User: The target is the TfoX N-terminal domain-containing protein from Actinomycetes.

Target sequence: MAYDRQLAERLREALDGQTHVREVSMFGGLSFMVNERLTVGANTNGDLLVRVDPSRVDALLGVNGAEWAEMSGRRMSKGWLVVSRSDVEPKAALRFWVDLALEHNAQDAGGKTADKPAEKTAGRARKKLT

Starting nanobody, numbered sequentially along the chain: EVQLVESGGGLVQPGGSLRLSCAASGVTGTFRFVGWFRQAPGKGREFVATHRIRGSSGRTNYADSVKGRFTISRDNAGNSVYLQMNSLRAEDTAVYYCLFLTSSRSPGRGKAAYWGQGTQVTVSS

Here is the predicted structure of the unmutated complex.
């Protein structure tokens, strides 16, 4: 899983300023929990999985080729986007998406108990992502 | 209602300069990201430059293809954003759109992102 490892290292670097980061193996890839919420991930194809504000999804689809994320052929909940390896190869493109995910993460942290809502919805997911 | 008005596009020779402006009116929330995207014929909108607004500081991010040539800025009131484009090339030809992203918890949550109508930039000899 060479592509997964390279993107994962780039995500570690991009998240270096955060204090509550955990890595979780999920769906054959690596996901990053920030404040006990899934935020970004690297799948086995080297594609970026990113969690953004659901209310922004319609405006963000197609930006840098971003698509609604799918698992086992079904769309994930609103707010999960996938961006291809080639579209996030530039550092600036990766930084844009990571910053957007952290913005959403910071706003959600203010009033919620720590739990894993995305993990529950993905608990029966297969090991491949599109 | 929130409206974004772009201006400053036009026809310019390679190596020339243009300054794009985007003014927001009717804003009722706090903007969190402002930026510029572009779309060439037959392609999707691609990232050009963004500025993440974080209190008194922020982070500016440029696509590699424009770094060193383009500069994003905004006024201190935050309702206008600009793109200074220098050393323009034919591949910069596109419709340029400004984007303002609001806080996810703003009133009227059904509108969290606003696009302008676009301004044409054409770089040709």
């Amino acid at each position: 899983m060479a592509y997964d490892r390279q993107l994962a290292e780039r995500l570690r670097e991009a998240l270096d300023g955060q204090t509550h980061v955990r890595e979780v193996s999920m769906f054959g890839g690596l996901s990053f929990m920030v404040n006990e919420r899934l935020t970004v991930g690297a799948n086995t194809n080297g594609d970026l999985l990113v969690r953004v504000d659901p209310s922004r999804v319609d405006a963000l689809l197609g930006v840098n080729g971003a698509e609604w994320a799918e698992m086992s052929g079904r769309r994930m909940s609103k707010g999960w986007l996938v961006v291809s390896r080639s579209d996030v190869e530039p550092k600036a493109a990766l930084r844009f998406w990571v910053d957007l995910a952290l913005e959403h993460n910071a706003q959600d942290a203010g009033g919620k108990t720590a739990d894993k809502p995305a993990e529950k919805t993905a608990g029966r997911a297969r090991k491949k992502l599109t | 209602e929130v409206q974004l008005v772009e201006s400053g596009g036009g026809l310019v020779q390679p190596g020339g300069s243009l300054r794009l402006s985007c003014a927001a009116s009717g804003v009722t929330g706090t903007f969190r990201f402002v930026g510029w995207f572009r779309q060439a014929p037959g392609k999707g909108r691609e990232f050009v430059a963004t500025h993440r607004i974080r209190g008194s500081s922020g982070r500016t991010n440029y696509a590699d293809s424009v770094k060193g040539r383009f500069t994003i800025s905004r006024d201190n009131a935050g309702n206008s954003v600009y793109l200074q484009m220098n050393s323009l090339r034919a591949e910069d030809t596109a419709v340029y759109y400004c984007l303002f992203l609001t806080s996810s918890r703003s009133p009227g949550r059904g509108k969290a992102a606003y696009w302008g109508q676009g301004t044409q930039v054409t770089v040709s000899s």

Expert: All structures and binding effects here come from computation, not measurement.

User: The first step is F33Y, in CDR1. True or false: it is predicted to cost the binder some binding.

Expert: True, predicted binding falls. F33 packs against D99, L100 and E103 on a target helix. Tyrosine adds only a hydroxyl, yet the variant has no reliable pose. Perhaps the site fits phenylalanine too closely to accept a polar tip.

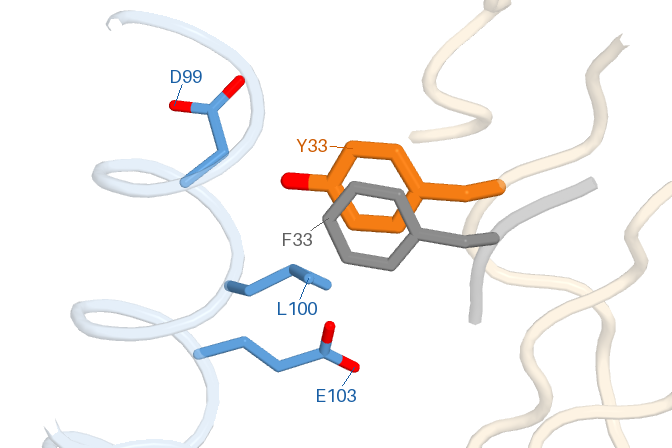
F33Y beside target D99, L100 and E103, with the old side chain gray, the new one orange and target residues blue. The close-ups each come from a single predicted structure, whose polar contacts are dashed; some don't hold up in repeat predictions, and the text doesn't count them.

User: Does L101R, in CDR3, reduce the binder's modelled hold?

Expert: Yes, the predicted hold drops sharply. L101 rests against target R56, whereas the arginine variant cannot be placed with confidence. A likely cause is putting a long, positive side chain next to another.

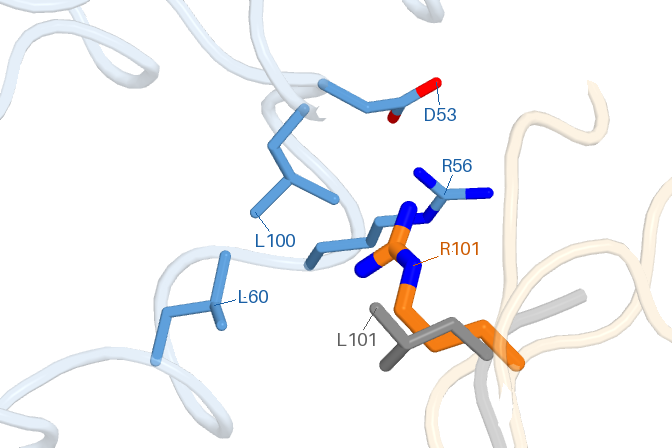
L101R overlaid on the earlier pose, with target D53, R56, L60 and L100.

User: Relative to the incumbent, the best design so far, would R32H in CDR1 be expected to raise or lower binding?

Expert: Neither, most likely. R32 packs against target E103 and forms a salt bridge with it. Histidine keeps the packing and offers a hydrogen bond instead, so a full positive charge seems optional.

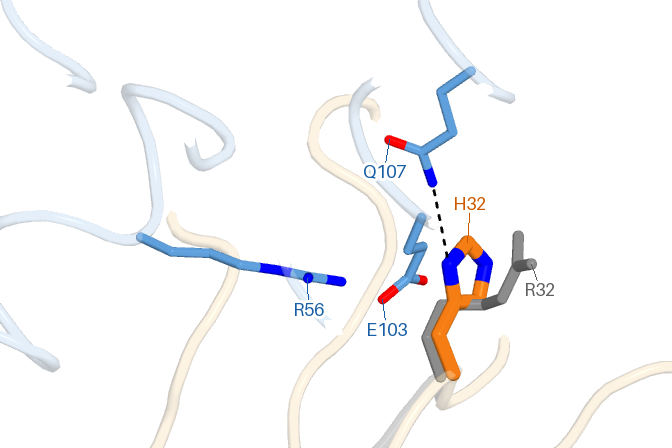
R32H with target R56, E103 and Q107.

User: True or false: T102Y, in CDR3, is expected to sacrifice binding.

Expert: False; predicted binding is retained. The backbone of T102 hydrogen-bonds to target R56, which tyrosine only grazes. Binder F47 gains a backbone hydrogen bond to target N64, possibly offsetting the loss.

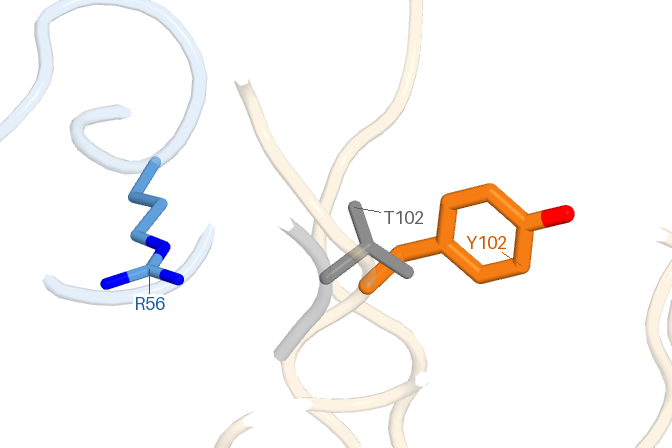
T102Y with target R56.

User: Does T50R, in CDR2, loosen the predicted hold?

Expert: Yes, the modelled hold is far weaker. The small T50 sits against target F96, and with arginine no dependable pose emerges. That aromatic surface probably leaves too little room for a long, charged side chain.

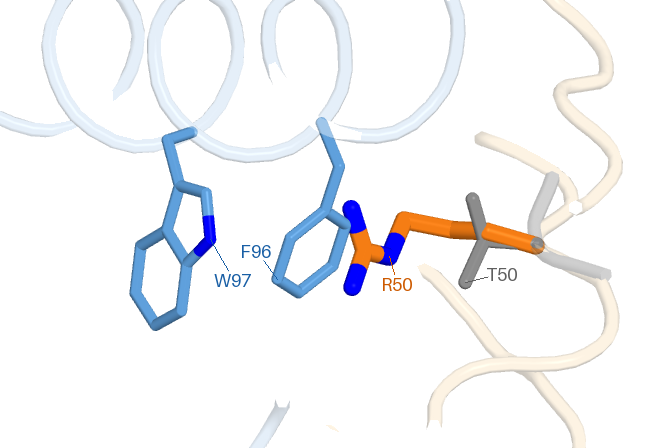
T50R superimposed on the earlier pose, with target F96 and W97.

User: Would A112G, in CDR3, be expected to raise or lower binding?

Expert: Raise it, most likely. A112 packs against target S55, while glycine makes backbone hydrogen bonds to both S55 and R56. Dropping the methyl may let the loop settle closer to this helix. The A112G design becomes the incumbent.

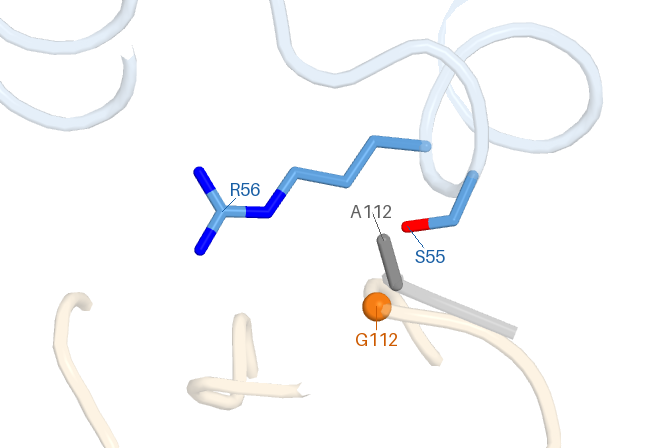
A112G with target S55 and R56, the old binder overlaid on the new pose.

User: True or false: F33S, in CDR1, gives up some computed binding.

Expert: True, binding is predicted to decline. Serine loses the ring's packing against target D99 and L100 and just brushes E103. With tyrosine also faring worse, this position appears to want a large, wholly nonpolar side chain.

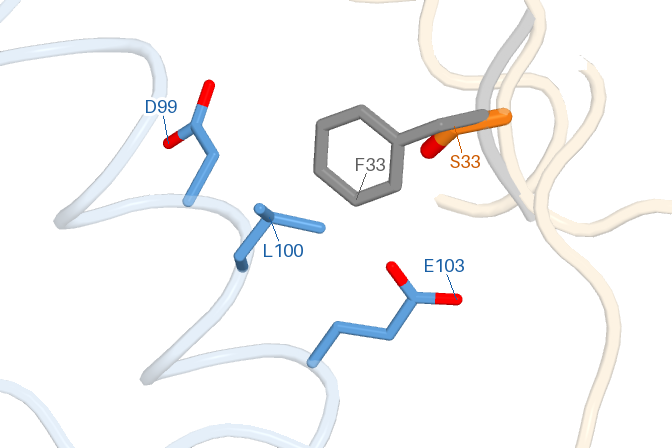
F33S with target D99, L100 and E103.

User: Is S103H, in CDR3, predicted to weaken the hold?

Expert: No, the computed hold is about the same. Binder S103 only skims target Q107, and histidine makes no lasting contact, so there seems little to lose.

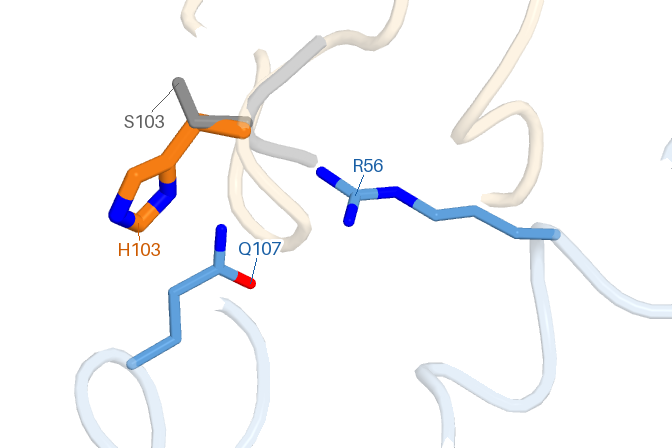
S103H with target R56 and Q107.

User: Against the incumbent, does R59T in CDR2 move modelled binding up or down?

Expert: Neither, according to the prediction. Binder R59 forms a salt bridge with target D99, but also packs against the like-charged target R95. Threonine reaches neither consistently, so an attraction and a repulsion may vanish together.

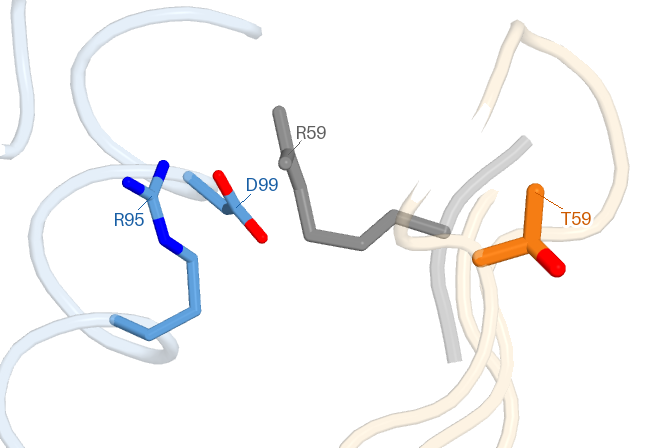
R59T with target R95 and D99.

User: True or false: A113G, in CDR3, is expected to cost binding.

Expert: False; the predicted gain is large. A113 packs against target R56, whereas glycine lightly touches target S55 and A59. Binder W115 gains packing against target G62, though binder F47 loses its contact with target F96 and binder G112 its hydrogen bond to R56. These exchanges do not readily explain so large a gain; a second glycine may let the loop seat more comfortably. The incumbent now carries A112G+A113G.

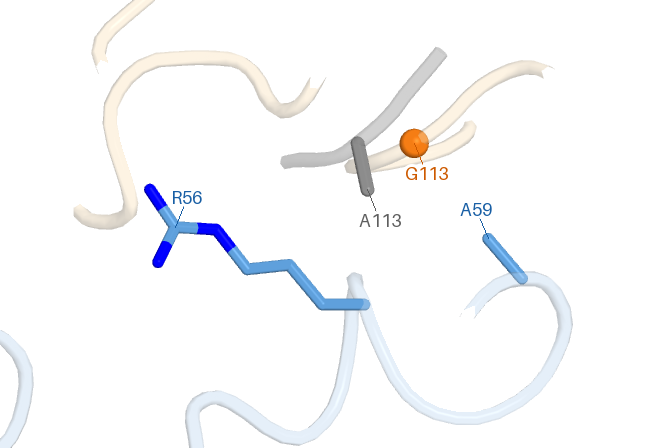
A113G with target R56 and A59.

User: Does R52L, in CDR2, reduce the computed hold?

Expert: Yes, the hold is expected to weaken. R52 forms a salt bridge with target D99, while leucine merely grazes target E103. Binder W115 also loses its packing against target G62. This acidic patch probably suits a positive partner, and unlike binder R59, R52 has no close like charge on the target to offset the benefit.

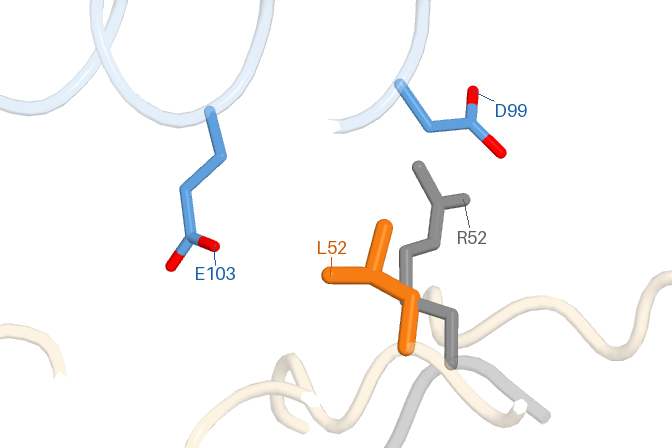
R52L with target D99 and E103.

User: Would G112P, in CDR3, be predicted to raise or lower binding relative to the incumbent?

Expert: Lower it, and by a lot in the prediction. G112 shares a backbone-to-backbone hydrogen bond with target S55; proline makes only glancing contact with S55 and R56. Binder S104 loses its hydrogen bond and packing with target D53, and binder W115 leaves target G62. New contacts from binder F47, R52 and K111 evidently do not compensate. Proline is rigid and lacks a backbone NH, so it plausibly blocks the close fit that glycine allows better than alanine.

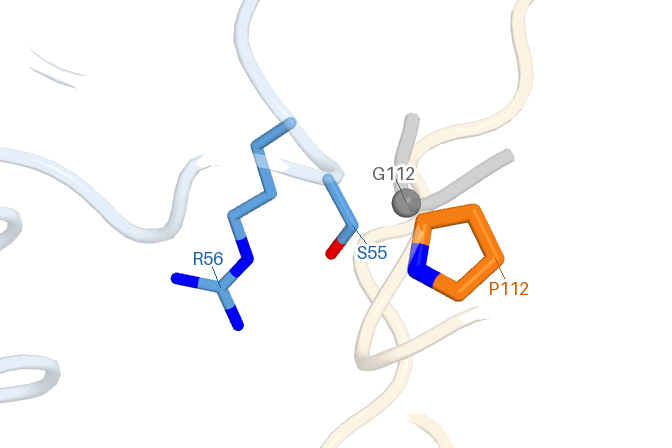
G112P with target S55 and R56.

User: True or false: S104N, in CDR3, is predicted to lose binding.

Expert: False; modelled binding holds roughly level. S104 hydrogen-bonds to target D53 and Q107, while asparagine only brushes those two and target S55. Binder F47 regains its packing against target F96, which may balance the lost bonds.

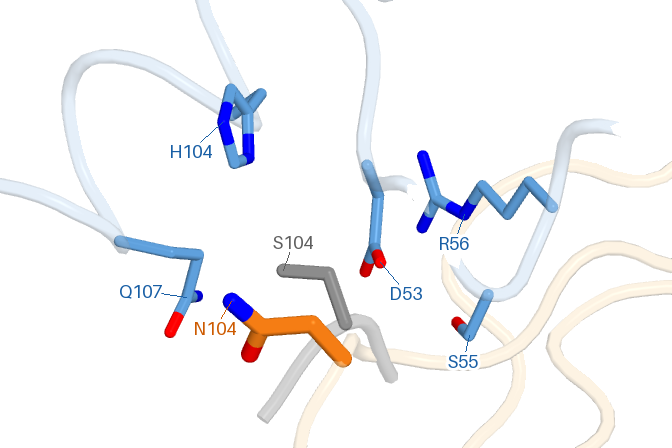
S104N with target D53, S55, R56, H104 and Q107.

User: Does R105N, in CDR3, slacken the modelled hold?

Expert: No, the predicted hold hardly changes. R105 leans on target Q107, and asparagine has no persistent partner. Binder S104 also loses its hydrogen bond to target D53, suggesting that neither contact is essential.

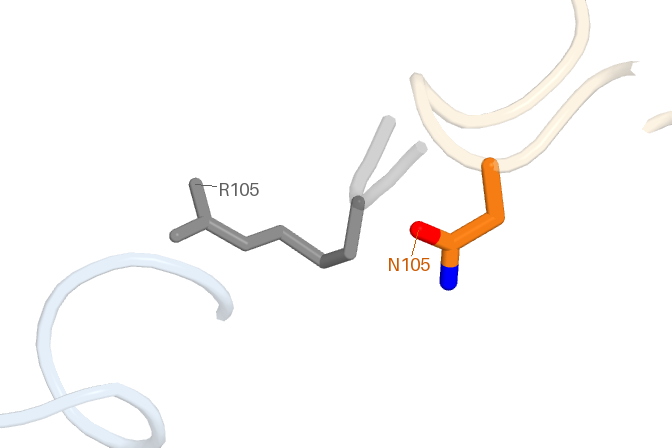
R105N, with the old binder overlaid on the new pose and no target residue near enough to draw.

User: Is P107S, in CDR3, expected to raise or lower binding?

Expert: Neither; predicted binding stays about the same. Neither proline nor serine stays in touch with the target here. Binder R52 picks up packing against target D99, to no evident benefit.

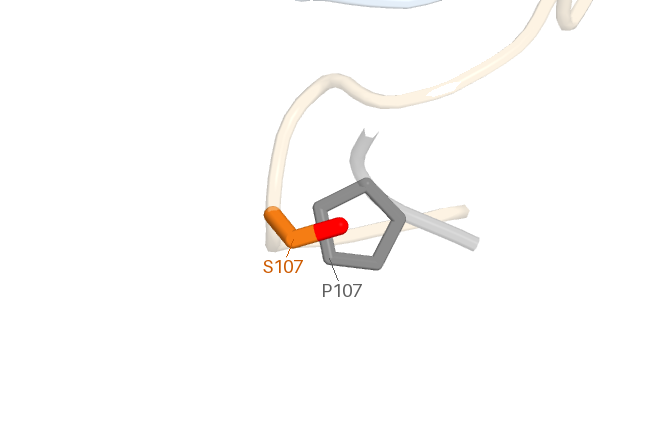
P107S, with no target residue close enough to show.

User: Which design comes out best overall?

Expert: The incumbent with A112G+A113G. It is predicted to bind far better than the starting nanobody, and its interface is modelled with confidence.

Final sequence: EVQLVESGGGLVQPGGSLRLSCAASGVTGTFRFVGWFRQAPGKGREFVATHRIRGSSGRTNYADSVKGRFTISRDNAGNSVYLQMNSLRAEDTAVYYCLFLTSSRSPGRGKGGYWGQGTQVTVSS

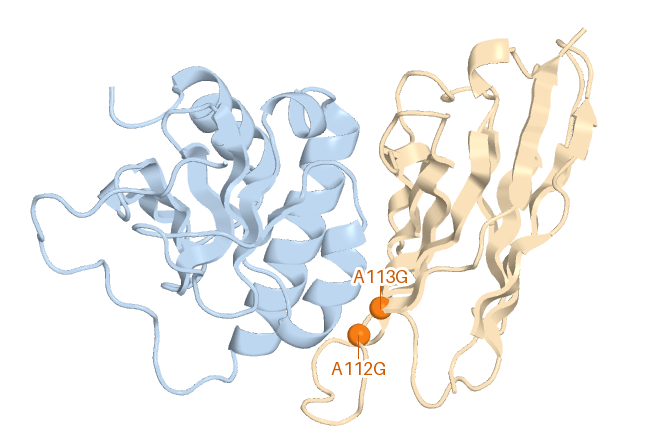
The whole final complex, with the target pale blue, the binder pale orange and the side chains that differ from the start as orange spheres.

User: What does this target want from a binder?

Expert: The predictions favor a small, flexible stretch of CDR3 against the target's S55 to A59 segment. Glycine outperforms alanine at binder positions 112 and 113, and its backbone at 112 hydrogen-bonds to S55.

They also favor keeping nonpolar side chains at binder positions 33 and 101: phenylalanine against target D99, L100 and E103, and leucine against target R56, L60 and L100. A compact threonine at binder position 50 suits target F96, and arginine at 52 pairs with target D99. The framework adds contacts that no edit tests directly, including binder F37 on target V63 and F96, and binder W115 on target A59, G62 and V63.

Binder positions 32, 59, 102 to 105 and 107 each tolerate the one substitution tried, even where it removes a salt bridge or hydrogen bond. The predictions argue against tyrosine or serine at 33 and leucine at 52, and most strongly against arginine at 50 or 101 and proline at 112.